# A minibinder against a bacterial FAS1-like dehydratase domain

The starting design was a 91-residue minibinder that paired one of its strands with a strand of the target, a bacterial FAS1-like dehydratase domain-containing protein, and rested its helices on the neighboring surface.

Target: MDELTFSEEVKGKWGEWIEEDFCSKDVERFLLAIREENIDEYIKNKIIPPTFFTCFRKGRPDHGVKGFRTFLHAEQEYEFFSFPDYGERIRYRTRVADIYEKVSKRTGRKMVFVVFETEYYSVRDGRLLCIAKATLVFM

Starting design: MLDVRFDFLDLQRNGIVRIRLVFPPDPDDEDEDEVEVSAEVTLPDGEVILSASQRINKKEVREQLEEFLGDELVLDDEDVLSPAVRVVVDL

Binder residues 17 to 23 formed backbone hydrogen bonds with the target's Ala74, Gln76, Tyr78 and Phe80. Binder Phe8 lay against target Ile47, Pro50 and Phe83, the second helix covered target Ala33, and acidic side chains in and around the third helix faced target Arg57.

All structures and outcomes here came from computational models, with no experimental testing. Each design was compared with the parent, the best design up to that point.

## Design 1: R20H/P25Y

R20H/P25Y came out behind in the prediction. At binder position 20, a salt bridge to target Glu75 became a hydrogen bond. Tyr25 reached beyond the proline's contact with target Ala74 to Leu72, Met111, Phe113 and Val137. That extra packing may not have repaid the lost charge pairing.

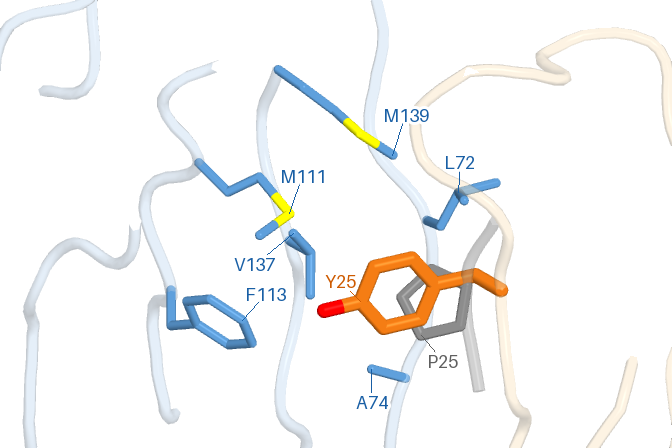
P25Y beside target Leu72, Ala74, Met111, Phe113 and Val137, with the old side chain gray, the new one orange and target residues blue. Here and below, any dashes link polar atoms that lie close in one sampled model; some don't hold up in repeat predictions, and the text doesn't count them.

## Design 2: E30K/E67V

With E30K/E67V, predicted binding was much weaker. The binder's loop residue Glu30 had paired with target Arg69 and Arg109, and its helical Glu67 with Arg35. Neither replacement kept a steady contact, plausibly because neither lysine nor valine can complement an arginine's charge.

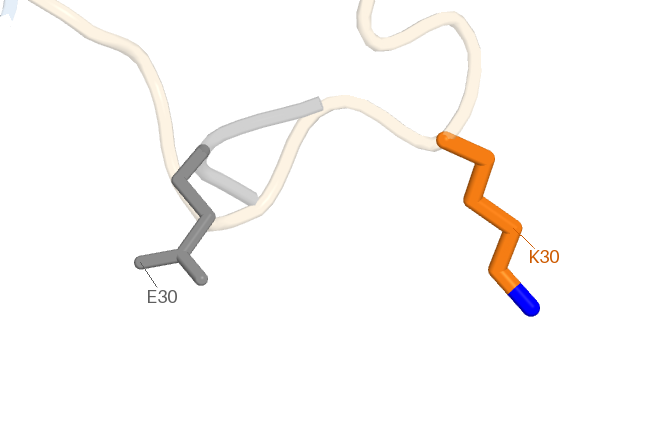
E30K, with the old binder overlaid on the new pose and no target residue near enough to show.

## Design 3: R18E/L21I/E30Q

Predicted affinity was far lower for R18E/L21I/E30Q. Binder Arg18 had formed a salt bridge with target Glu77, so Glu18 put like charges together. Neutral Gln30 lost the loop's arginine partners, while Ile21 preserved the leucine's contacts with target Gln76. The charge changes were the likelier cause.

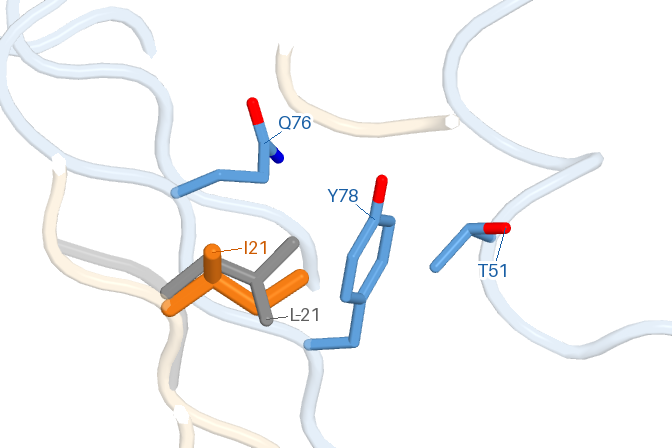
L21I with target Thr51, Gln76 and Tyr78.

## Design 4: P27V/D77N/S82E

P27V/D77N/S82E was expected to hurt. Binder Val27 lost the proline's contacts with target Arg109 and Met111, and Asn77 lost the aspartate's packing against Leu72 and His73. Where serine had only grazed the target, Glu82 hydrogen-bonded to Thr54 and Tyr78, perhaps too little to offset the losses.

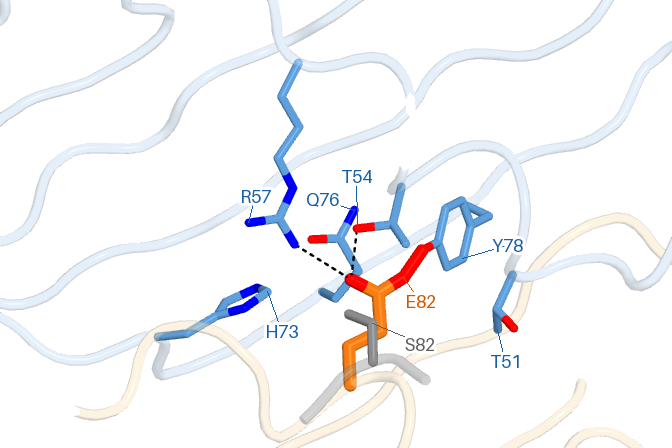
S82E among target Thr51, Thr54, Arg57, His73, Gln76 and Tyr78.

## Design 5: I16M/L69R/E78R

I16M/L69R/E78R fell far behind in the prediction. Binder Met16 still touched target Phe81, but Arg69 gave up the leucine's packing on Arg29 and Ala33, and Arg78 lost the glutamate's salt bridges to Arg57 and Arg60. Both new arginines probably suffered from approaching positively charged surfaces.

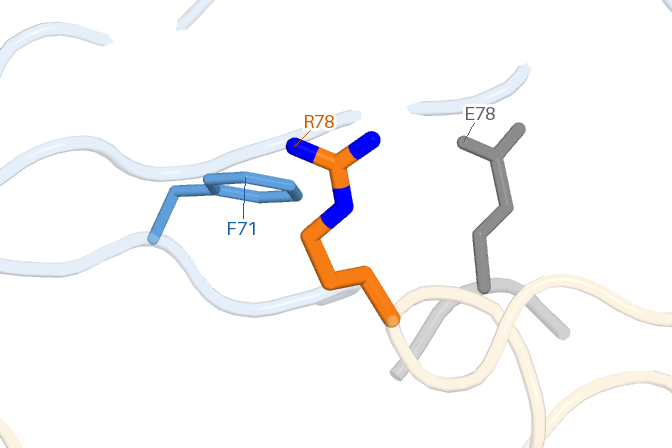
E78R near target Phe71, with the old binder overlaid on the new pose.

## Design 6: V17F/F68Y

Predicted binding was stronger with V17F/F68Y, which became the parent. Binder Phe17 kept the valine's backbone bond to target Phe80 and added packing against Phe80 and Phe83, a natural setting for an aromatic ring. Tyr68 stayed on target Leu32 and Ala33 and gained a backbone hydrogen bond to Arg29. Binder Gln12 and Arg13 also began hydrogen-bonding to the target backbone around Lys46.

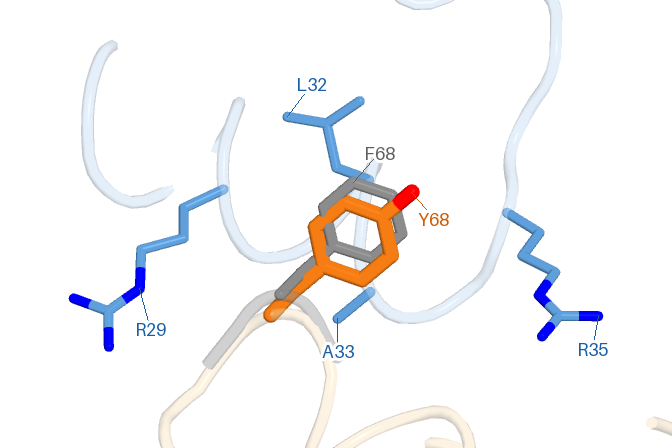
F68Y with target Arg29, Leu32, Ala33 and Arg35.

## Design 7: F17M/D26S

F17M/D26S lowered predicted affinity. Binder Met17 kept the strand pairing but lost the packing on target Phe80 and Phe83, and the new bonds from binder Gln12 and Arg13 disappeared. Neither residue at position 26 held a steady contact in this comparison, which pointed to the ring at 17 as the useful feature.

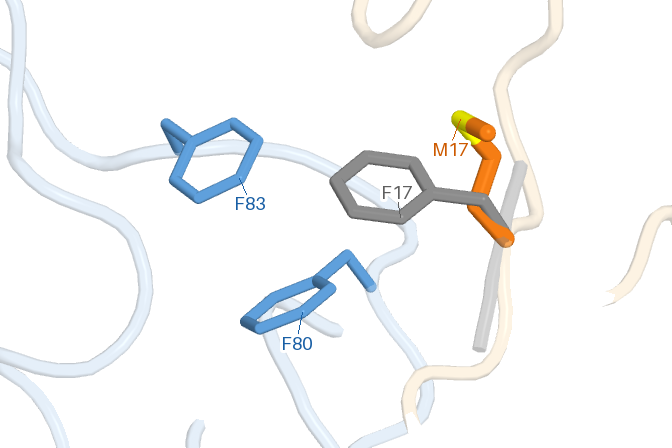
F17M beside target Phe80 and Phe83.

## Design 8: I19L/D79I/S82V

I19L/D79I/S82V came out ahead in the prediction and became the new parent. In the binder's third helix, Ile79 traded a salt bridge with target Arg57 for packing on Thr54 and Arg57. Val82 settled against target Thr51, Thr54, Gln76 and Tyr78, which serine had scarcely reached. Leu19 kept its backbone bond to target Tyr78 but lost contact with Pro50. Better nonpolar filling around target Thr54 was a plausible explanation, though no mutation was tested alone.

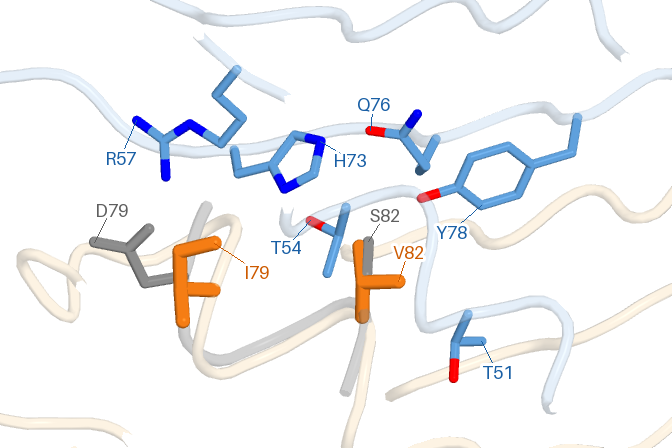
S82V and D79I with target Thr51, Thr54, Arg57, His73, Gln76 and Tyr78.

## Design 9: P25R/D90E

P25R/D90E left predicted binding about the same, and the parent was kept. Binder Arg25 exchanged packing on target Ala74 for packing on Leu72 and a hydrogen bond to the His73 backbone, apparently an even trade. Position 90 had no steady partner before or after.

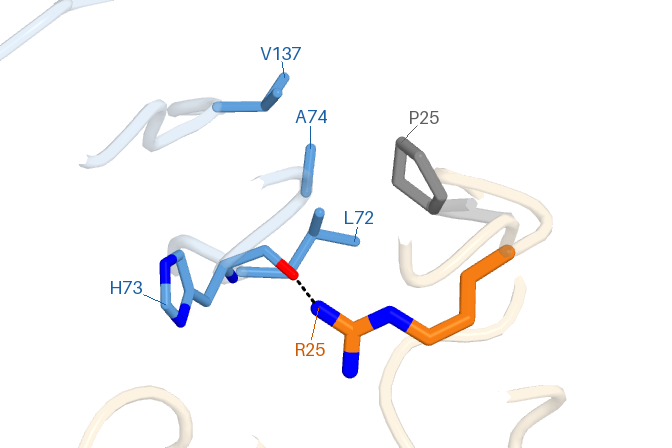
P25R with target Leu72, His73, Ala74 and Val137.

## Design 10: T42S/V88T/V89L

Predicted affinity dropped with T42S/V88T/V89L. Binder position 42 remained out of contact, while in the tail Thr88 newly touched target Glu36. Leu89 formed a backbone hydrogen bond to target Tyr42 but lost the valine's packing on Tyr42 and Ile47, possibly a poorer fit to that hydrophobic patch.

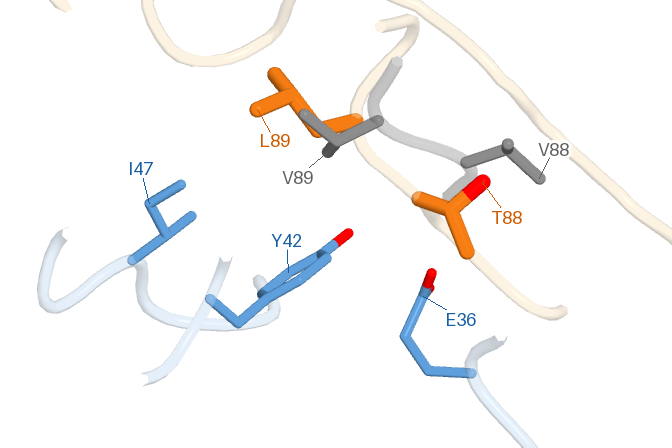
V89L and V88T near target Glu36, Tyr42 and Ile47.

## Design 11: F8R/D76N

F8R/D76N was expected to hurt greatly. In the binder's first helix, Phe8 had packed against target Ile48, Pro50 and Phe83. Arg8 turned instead to Asn45 and Ile47, as might be expected of a charge placed at a nonpolar site. Asn76 also lost the aspartate's salt bridge to target Arg57.

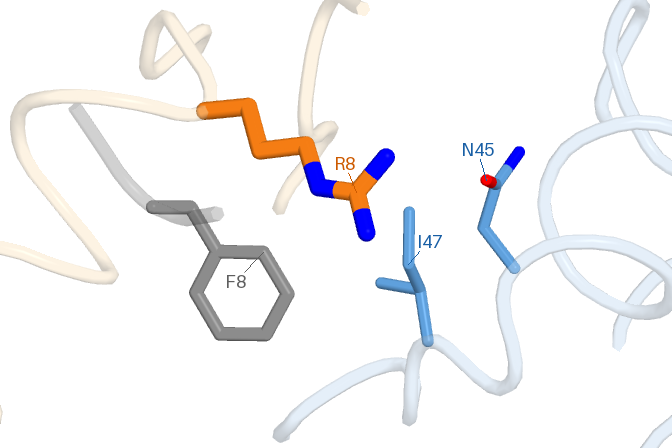
F8R near target Asn45 and Ile47, with the old binder overlaid on the new pose.

## Design 12: Q64S/V89L

For Q64S/V89L, predicted binding was weaker. Binder Gln64 had bonded to the backbone of target Ala33, whereas the shorter Ser64 bonded to Arg35. Leu89 contacted target Tyr42 but again missed Ile47, as did binder Leu91, so a loosened tail may have contributed.

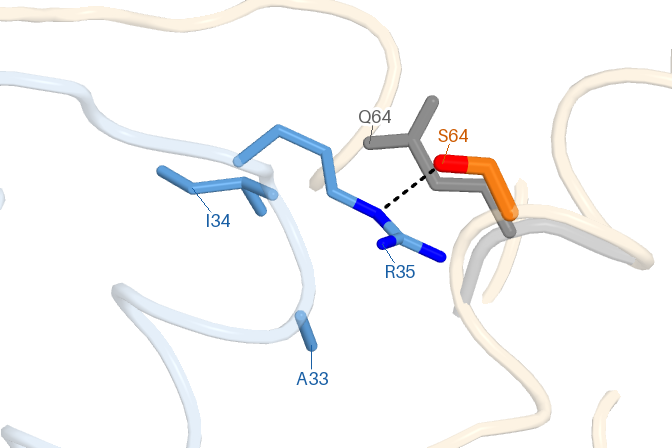
Q64S with target Ala33, Ile34 and Arg35.

## Design 13: F8R/V88T

F8R/V88T gave much lower predicted affinity. Binder Arg8 now had no steady target contact, and Thr88 only brushed target Tyr42. This second large drop with F8R suggested that the phenylalanine was an important hydrophobic anchor.

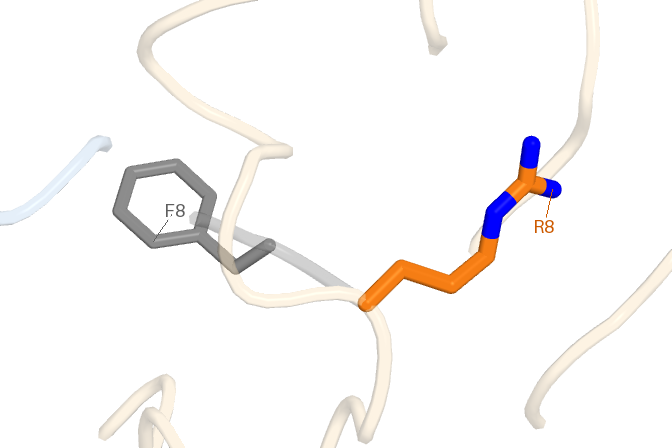
F8R, with the old binder overlaid on the new pose and no target residue within drawing range.

## Design 14: Q64S/V88T

The prediction put Q64S/V88T far behind the parent. Binder Ser64 kept the bond to target Ala33 but lost the packing on Arg35, and Thr88 skimmed Glu36 and Tyr42. These modest contact changes did not explain so large a drop.

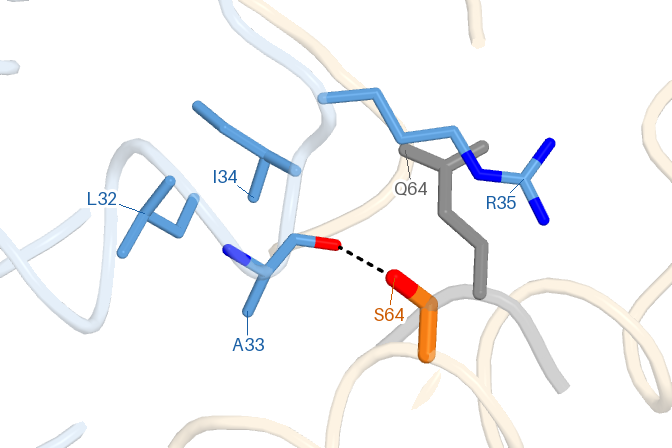
Q64S beside target Leu32, Ala33, Ile34 and Arg35.

## Design 15: Q64S/D76N/P83A

Predicted affinity was essentially unchanged by Q64S/D76N/P83A, so the parent stayed. Binder Ser64 hydrogen-bonded to both target Ala33 and Arg35. Asn76 gave up the Arg57 salt bridge, and Ala83 kept the proline's contact with target Phe30 but not Thr54. Q64S and D76N could thus be tolerated, shifting suspicion toward the mutations they had accompanied earlier.

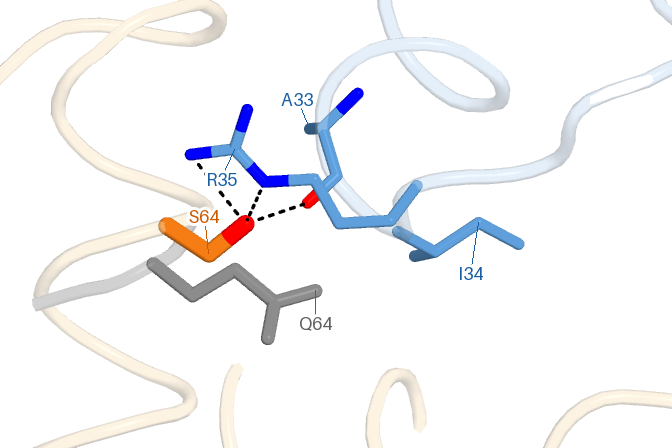
Q64S against target Ala33, Ile34 and Arg35.

## Design 16: P25R/V88T

P25R/V88T weakened predicted binding. Binder Arg25 made the same contacts as in the neutral design 9, which implicated V88T. Although Val88 had no steady target contact and Thr88 hardly any, binder Val89 lost target Tyr42 and Leu91 lost Ile47. The valine may have helped position the tail.

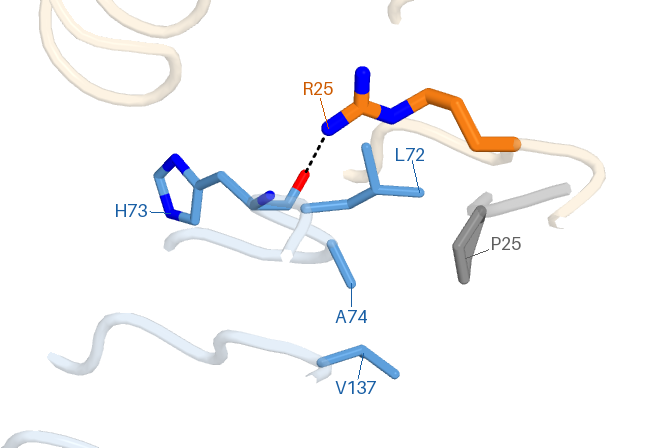
P25R near target Leu72, His73, Ala74 and Val137.

## The final design and what the target wants

Design 8 was the best overall, carrying V17F/I19L/F68Y/D79I/S82V. It came out far ahead of the start in the prediction, with a confidently modelled interface.

Final design: MLDVRFDFLDLQRNGIFRLRLVFPPDPDDEDEDEVEVSAEVTLPDGEVILSASQRINKKEVREQLEEYLGDELVLDDEIVLVPAVRVVVDL

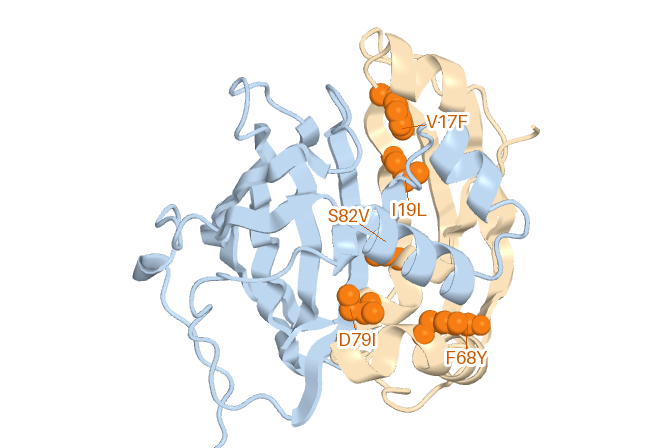
The final complex, with the target pale blue, the binder pale orange and side chains that differ from the start as orange spheres.

The predictions favored a paired strand flanked by hydrophobic packing. On the binder, that meant phenylalanines at 8 and 17 near target Phe83, an aromatic at 68 and leucine at 69 over target Ala33, and branched nonpolar residues at 79 and 82 around target Thr54. In the tail, valines at 88 and 89 were preferred.

They also favored complementary charge: binder Arg18 and Arg20 opposite target Glu77 and Glu75, and binder Glu78 opposite target Arg57 and Arg60. Every design replacing binder Glu30 fared much worse, although its salt bridges were absent from the final model.

Since mutations always came in groups, these assignments remained inferences. The changes the predictions most argued against were a charge at binder position 8, like charges facing across the interface, loss of the ring at 17, and threonine at 88.